# Reshaping a Small Helical Binder for an HMA Domain

The target is an HMA domain-containing protein from Pseudomonadota, and the binder is a 67-residue minibinder.

Target sequence: MIFFIIGALPNAIAWAQESTTTVIQVDGLSCPFCTYGLEKQLKKVVGVGSVSIDMKEGKATITMQQSVDDSVLRQAVEKAGFTARNISHR

Starting binder sequence: SREEKIKLAERYAEKFVERLRRQGFSEKKIARFAAEFREAFLDMPFESEEDAEDFLNFAVRMAKKLQ

Here is the predicted structure of the unmutated complex.
């Protein structure tokens, strides 16, 4: 009888951290389908969950699953070709 | 290649148009959004059909917000 040691699957653990909402005021949101790059860059940031872009309000609303430095968020926005003016955490 | 990218853009623009027609958009809005879709698509560095499909889904979501 062969006994295999089954490795633990840590991925099934629900994290205890609270999800927070962050709102980024973004300049340059004038090309609706070009904002695809903004969504993709923000989702690459570790700790970012969902991204919602509101062109009328000029903002990106993100859910944060862990704390992320504002400078990292600004860099993601700038890498996408836009400018982050204000970052508000909830 | 550029020619392959242009053909891909046209194919996905047709998909986008069809999606917007199902959502009840006017033909004038569809024509404008399709032109904007093609321009943005050509600027994207797509490596696969999966990326192009994701962009299509995003564009439909954005068009519905702007309606």

Every structure and every change in binding described here is a computational model's prediction; none of it has been measured in the lab.

## Trial 1: methionine in place of Phe58

How is binding affected by putting methionine in place of the binder's Phe58? Negatively, and by a wide margin, according to the prediction. The baseline stays as it was.

Phe58 sits on the binder's third helix, where it packs against four residues of one target helix: Phe33, Thr35, Tyr36 and Glu39. With Met58, the model no longer settles on a placement it trusts, so there are no new contacts to compare. Methionine is oily too, but it has no aromatic ring. A likely reason for the loss is that a flexible chain is a poor stand-in for a ring beside the target's own aromatics, Phe33 and Tyr36.

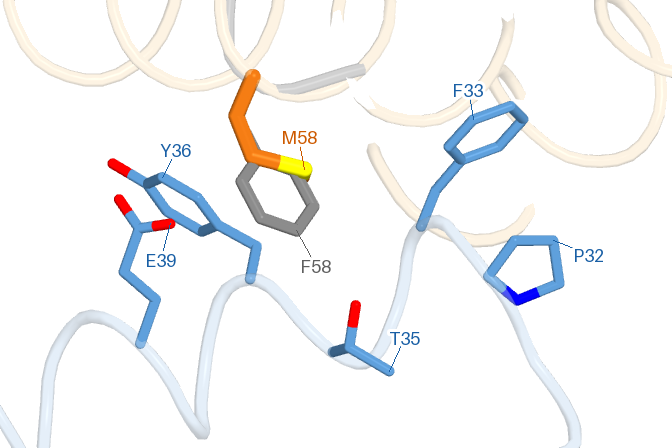
Methionine in place of the binder's Phe58 (old side chain gray, new one orange), laid onto the earlier design's pose, with the target's Pro32, Phe33, Thr35, Tyr36 and Glu39 in blue. The close-ups each come from a single predicted structure, whose polar contacts are dashed; the text follows the consensus of the predictions, so the two can differ.

## Trial 2: serine in place of Ala59

Claim: the variant with serine in place of Ala59 is a better binder than the baseline. Agree or disagree? Agree; it is predicted to bind better, and Ser59 is carried forward.

Position 59 is next door on the third helix. Alanine packs on the target's Phe33, and so does serine, which is only slightly larger and adds a hydroxyl. Elsewhere, the binder's Lys65 loses a hydrogen bond to the target's Ser52. Nothing in these contacts accounts for the gain. They show only that a small polar side chain can be accommodated here.

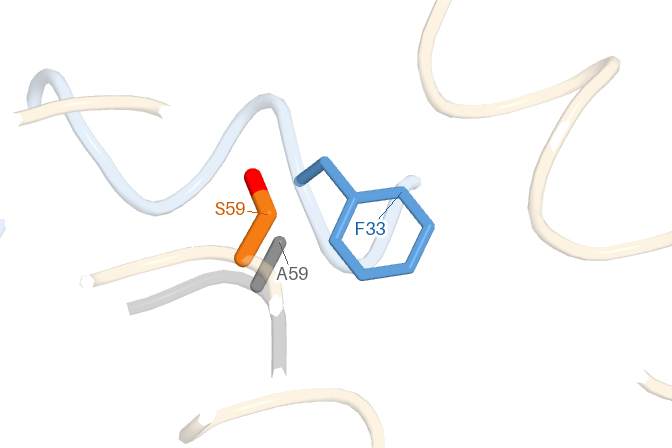
Serine in place of the binder's Ala59, beside the target's Phe33.

## Trial 3: glutamine in place of Lys65

In a hypothetical where the baseline acquires glutamine in place of Lys65, which direction would binding move? Probably nowhere; the prediction is about level, and Lys65 stays.

This residue lies near the end of the third helix. In the current baseline, Lys65 makes only marginal contact with the target's Ser52 and Ile53. Gln65's side chain hydrogen-bonds to the backbone of Ile53 and Met55. Around it, the binder's Phe58 picks up contact with Ile53, while Met62 gains Met55 and gives up Pro32. Glutamine is neutral but can still hydrogen-bond, which suits exposed backbone. The new bonds do not, however, show up as stronger predicted binding.

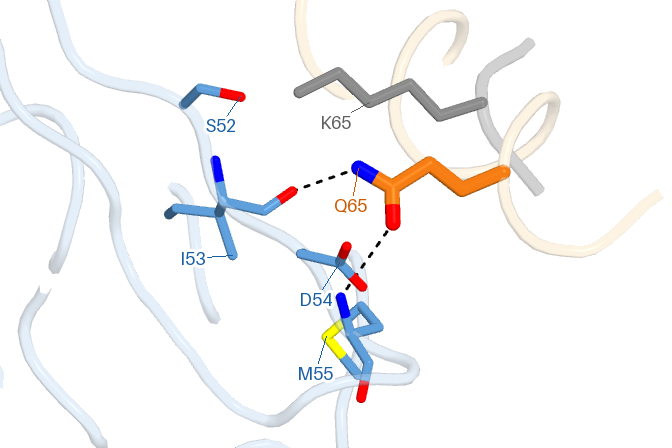
Glutamine in place of the binder's Lys65, near the target's Ser52, Ile53, Asp54 and Met55.

## Trial 4: valine in place of Phe58

True or false: valine in place of Phe58 makes the binder a weaker binder of the target? True; it is predicted to become much weaker, and Phe58 is kept.

This is the same third-helix position as in the first trial, with Phe58 still covering Phe33, Thr35, Tyr36 and Glu39 on the target. Valine is shorter than methionine and branched, and again the model offers no dependable placement. Losing both the ring and much of the side chain's reach probably leaves this patch poorly filled.

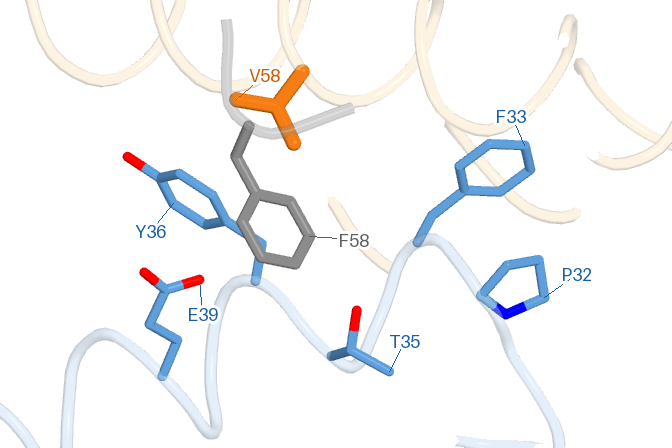
Valine in place of the binder's Phe58, with the target's Pro32, Phe33, Thr35, Tyr36 and Glu39.

## Trial 5: leucine in place of Ala63

Would the variant with leucine in place of Ala63 bind the target more weakly than the baseline, or more strongly? More weakly, most likely, and by a lot. Ala63 remains.

Ala63, on the third helix, is a small residue resting against the target's Phe33. Leu63 touches Phe33 as well, but its neighbors lose out: the binder's Ala40 and Met44 both let go of the target's Cys34, and Phe58 loses Phe33. The extra bulk probably takes up room that those residues need.

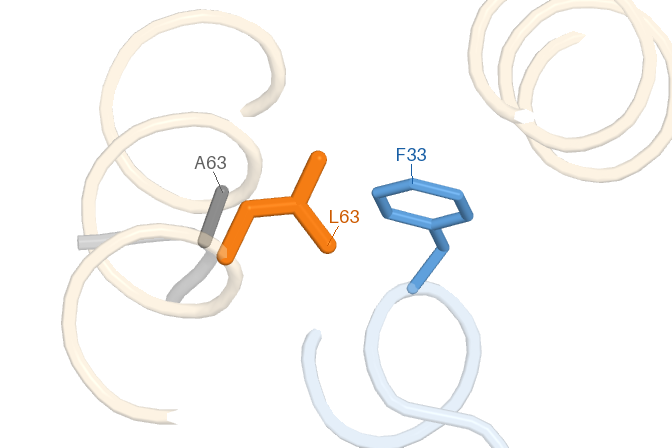
Leucine in place of the binder's Ala63, beside the target's Phe33.

## Trial 6: glutamate in place of Asp54, methionine in place of Ser59

How is binding affected by glutamate in place of Asp54 together with methionine in place of Ser59? Badly; the model predicts a large loss, and neither mutation is adopted.

Both positions are on the third helix. Asp54 packs on the target's Tyr36, hydrogen-bonds to it, and forms a salt bridge with Lys40. Ser59 rests on Phe33. In the double mutant, neither new residue has a reliable modelled position. Glutamate keeps the negative charge on a longer side chain, while methionine swaps a small polar group for a larger oily one. Either could be the cause, and this trial cannot separate them.

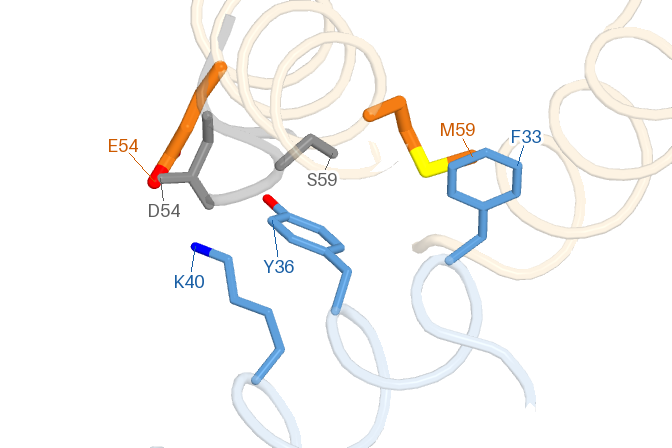
Glutamate in place of the binder's Asp54 and methionine in place of Ser59, with the target's Phe33, Tyr36 and Lys40.

## Trial 7: isoleucine in place of Ala63

Claim: the variant with isoleucine in place of Ala63 is a better binder than the baseline. Agree or disagree? Disagree; it is predicted to bind worse, though the drop is smaller than with leucine. Alanine stays.

Ile63 keeps alanine's contact with the target's Phe33 and adds Pro32, and the binder's Met62 gains Met55. Yet the same three contacts vanish as with leucine: Ala40 and Met44 with Cys34, and Phe58 with Phe33. Once more, a larger side chain touches more target itself but appears to crowd its neighbors.

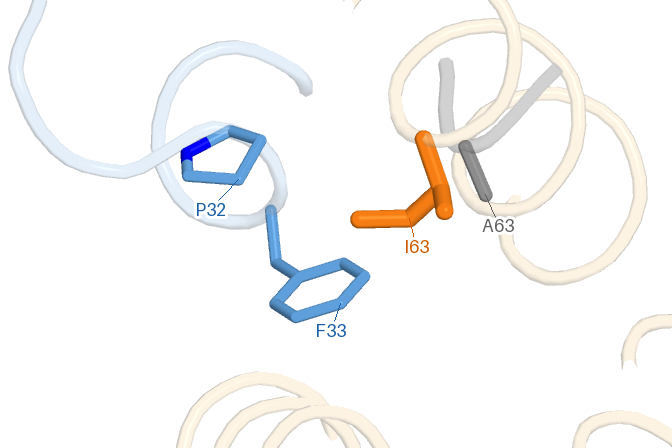
Isoleucine in place of the binder's Ala63, near the target's Pro32 and Phe33.

## Trial 8: leucine in place of Phe58

In a hypothetical where the baseline acquires leucine in place of Phe58, which direction would binding move? Sharply downward, most likely, so Phe58 holds its place on the third helix.

Leucine is oily and fairly large, but it is not aromatic. As with methionine and valine, the model cannot place it with confidence against the patch that Phe58 covers, from the target's Phe33 to Glu39. Three different non-aromatic side chains have now failed here in the predictions, which fits the idea that the ring itself matters.

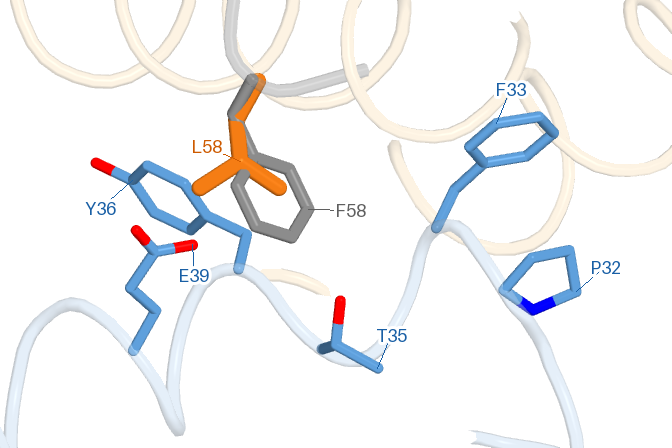
Leucine in place of the binder's Phe58, with the target's Pro32, Phe33, Thr35, Tyr36 and Glu39.

## Trial 9: tyrosine in place of Phe16

True or false: tyrosine in place of Phe16 makes the binder a weaker binder of the target? True, and much weaker by the model's estimate. Phe16 is retained.

Phe16 is on the first helix and packs on the target's Phe33. Tyrosine keeps the ring and adds a hydroxyl, yet the model finds no convincing pose for it. One plausible reading is that the added polar group is unwelcome at an oily contact.

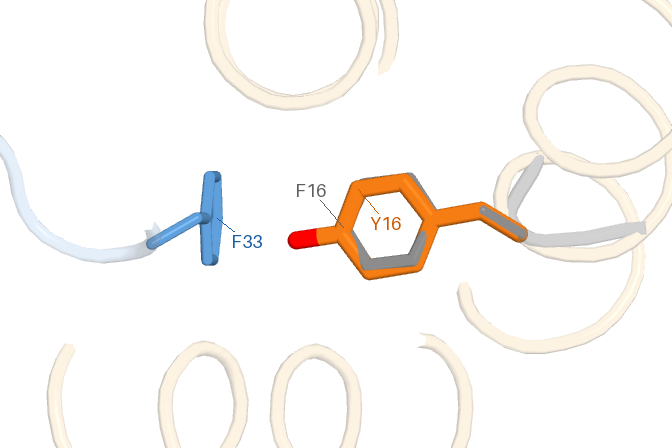
Tyrosine in place of the binder's Phe16, laid onto the earlier design's pose, with the target's Phe33.

## Trial 10: tyrosine in place of Met44

Would the variant with tyrosine in place of Met44 bind the target more weakly than the baseline, or more strongly? More strongly, most likely. Tyr44 joins the baseline alongside Ser59.

Position 44 is in the loop between the second and third helices. Met44 packs on the target's Cys34; Tyr44 packs on Tyr36 instead. Nearby, the binder's Asp51 gains two hydrogen bonds to Tyr36, one from its backbone and one from its side chain, plus a salt bridge with Lys40. In exchange, Asp54 loses its hydrogen bond to Tyr36 and its salt bridge with Lys40, and Phe46 loses its packing on Tyr36. An aromatic residue facing the target's tyrosine is a sensible match and may contribute to the gain.

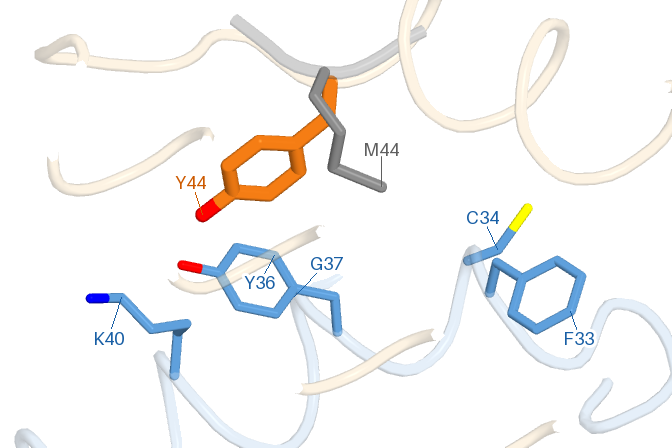
Tyrosine in place of the binder's Met44, near the target's Phe33, Cys34, Tyr36, Gly37 and Lys40.

## Trial 11: valine in place of Tyr44

How is binding affected by valine in place of the new Tyr44? Very negatively, the model predicts, so tyrosine stays in the loop.

Val44 still packs on the target's Tyr36, but the side-chain hydrogen bond from the binder's Asp51 to that same tyrosine disappears. Valine is much smaller and has no ring, so it probably covers Tyr36 less well and leaves the surrounding contacts less supported.

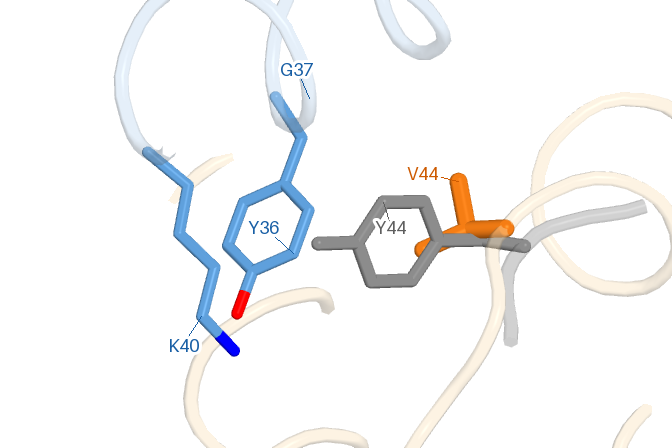
Valine in place of the binder's Tyr44, near the target's Tyr36, Gly37 and Lys40.

## Trial 12: lysine in place of Ala40

Claim: the variant with lysine in place of Ala40 is a better binder than the baseline. Agree or disagree? Disagree; it is predicted to bind worse, and Ala40 remains.

Ala40 is on the second helix, against the target's Phe33 and Cys34. Lys40 on the binder keeps both contacts and adds Cys31, and the binder's Glu36 gains Pro32, while Ala63 loses Phe33. So the count of touched residues rises while predicted binding falls. A long side chain is probably too big for a spot that alanine fills neatly.

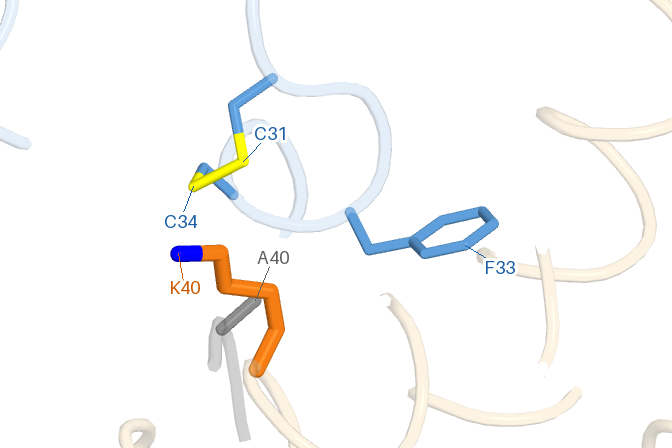
Lysine in place of the binder's Ala40, near the target's Cys31, Phe33 and Cys34.

## Trial 13: leucine in place of Ala40

In a hypothetical where the baseline acquires leucine in place of Ala40, which direction would binding move? Downward, most likely, and a long way. Alanine is kept again.

Leu40 touches the same three target residues as the lysine did: Cys31, Phe33 and Cys34. The binder's Asp54 even regains a salt bridge with the target's Lys40. But the binder's Phe37 and Phe55 both lose the target's Phe33, and Leu66 loses Met55. Since a charged and an oily side chain both do badly here, size looks like the shared problem.

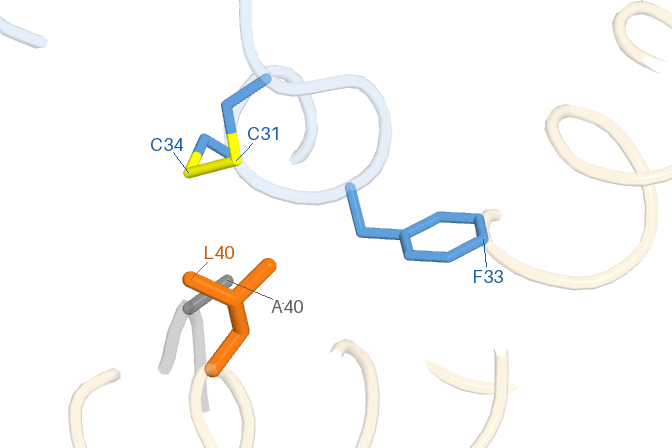
Leucine in place of the binder's Ala40, near the target's Cys31, Phe33 and Cys34.

## Trial 14: tyrosine in place of Phe37

True or false: tyrosine in place of Phe37 makes the binder a weaker binder of the target? False; its predicted binding barely shifts. The baseline keeps Phe37.

Phe37 is on the second helix and packs on the target's Phe33. Tyr37 does the same, with no other contact changes. The additional hydroxyl seems to be tolerated, unlike at position 16, which suggests a less demanding spot.

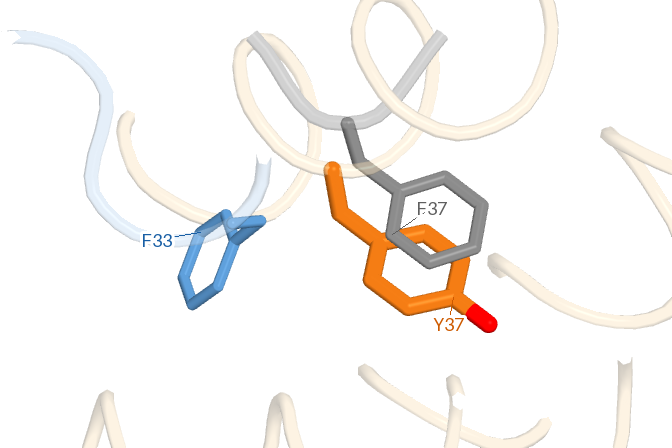
Tyrosine in place of the binder's Phe37, beside the target's Phe33.

## Trial 15: leucine in place of Phe58, on the newer baseline

Would the variant with leucine in place of Phe58 bind the target more weakly than the baseline, or more strongly, now that Tyr44 is present? Far more weakly, most likely, and Phe58 stays.

The mutation is the same as before; only the loop around it has changed. Phe58 still packs on the target's Phe33, Thr35, Tyr36 and Glu39, and Leu58 still gets no trustworthy placement. The new tyrosine evidently does not make up for the missing ring on the third helix.

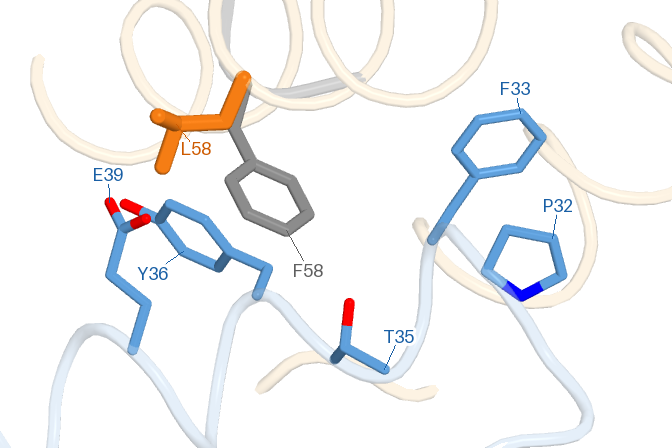
Leucine in place of the binder's Phe58, laid onto the earlier design's pose, with the target's Pro32, Phe33, Thr35, Tyr36 and Glu39.

## Trial 16: methionine in place of Phe37, glutamine in place of Lys65

How is binding affected by methionine in place of Phe37 together with glutamine in place of Lys65? Positively, by the model's prediction, and both mutations are carried forward.

On the second helix, Met37 packs on the target's Phe33 just as phenylalanine did. On the third, Lys65's side chain hydrogen-bonds to the backbone of Ile53; Gln65 keeps that bond and adds one to the backbone of Met55. Glutamine alone made no real difference on an earlier baseline, and Met37 has not been tried alone, so the gain belongs to the pair.

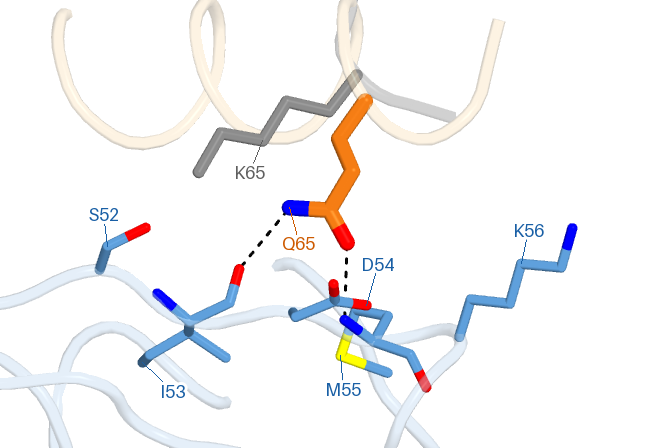
Glutamine in place of the binder's Lys65, near the target's Ser52, Ile53, Asp54, Met55 and Lys56.

## Trial 17: valine in place of Phe55, methionine in place of Phe58

Claim: the variant with valine in place of Phe55 and methionine in place of Phe58 is a better binder than the baseline. Agree or disagree? Disagree; it is predicted to bind far worse, and both phenylalanines stay.

Both sit on the third helix. Phe55 packs on the target's Phe33 and Tyr36; Val55 keeps only Tyr36. Met58 keeps Tyr36 and Glu39 but loses Phe33 and Thr35. The binder's Asp51 also loses its backbone hydrogen bond to Tyr36 and its packing there, and Asp54 loses its packing on Tyr36. Methionine at 58 was harmful alone on an earlier baseline, so how much Val55 adds is unclear.

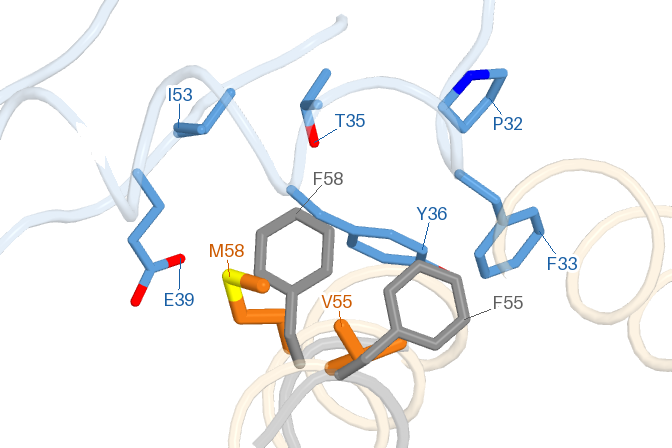
Valine in place of the binder's Phe55 and methionine in place of Phe58, with the target's Pro32, Phe33, Thr35, Tyr36, Glu39 and Ile53.

## Trial 18: tryptophan in place of Phe16, leucine in place of Met62

In a hypothetical where the baseline acquires tryptophan in place of Phe16 and leucine in place of Met62, which direction would binding move? Strongly downward, most likely. Neither mutation is taken up.

Trp16, on the first helix, still packs on the target's Phe33. Leu62, on the third, keeps Pro32 and Phe33 but loses Ile53 and Met55, which Met62 reached. The binder's Phe55, Phe58 and Ala63 all lose Phe33 as well. Tryptophan's bulk and leucine's shorter reach are both possible culprits, and the pair cannot tell them apart.

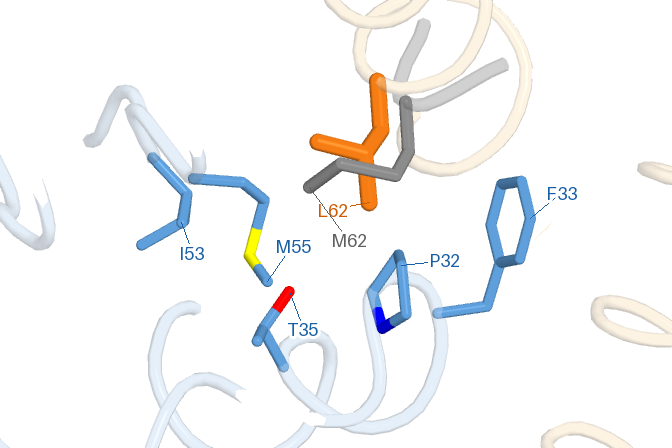
Leucine in place of the binder's Met62, near the target's Pro32, Phe33, Thr35, Ile53 and Met55.

## The final design

The best design is the baseline set in trial 16. It carries Met37, Tyr44, Ser59 and Gln65, and is predicted to bind far better than the starting design.

Final binder sequence: SREEKIKLAERYAEKFVERLRRQGFSEKKIARFAAEMREAFLDYPFESEEDAEDFLNFSVRMAKQLQ

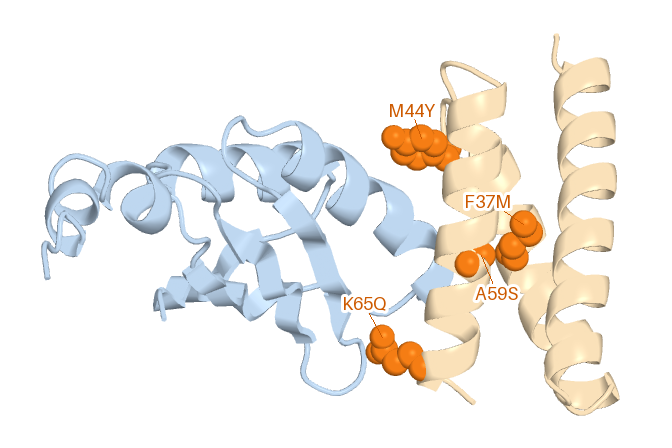
The whole final complex, with the target in pale blue, the binder in pale orange, and the side chains that differ from the start shown as orange spheres.

## What this target wants from a binder

The predictions favor a binder that closes around the target's Phe33 and gives Tyr36 aromatic company. Position 58 carries the most consistent lesson: keep phenylalanine, since methionine, valine and leucine all did far worse. Phenylalanine also looks best at 16, where tyrosine failed alone and tryptophan failed alongside another mutation. Phe55 is worth keeping, though its own share is untested.

Small residues belong at 40 and 63. Larger ones gained contacts of their own there but cost predicted binding every time. Serine suits 59; methionine there was tried only beside a second mutation, so its effect is uncertain.

In the loop, position 44 favors tyrosine over methionine, and strongly over valine. Position 37 is more forgiving: tyrosine was neutral, and methionine arrived as part of a helpful pair. At 65, glutamine can hydrogen-bond to the backbone of Ile53 and Met55, but it was neutral alone. Met62 reaches that same edge of the target and is reasonable to retain.

Finally, acids suit the neighborhood of the target's Lys40. In the final model, Asp51 and Asp54 both form salt bridges with it, while the binder's Arg61 pairs with Glu39. None of these charges was tested by a mutation of its own, so keeping them is the cautious choice rather than a proven need.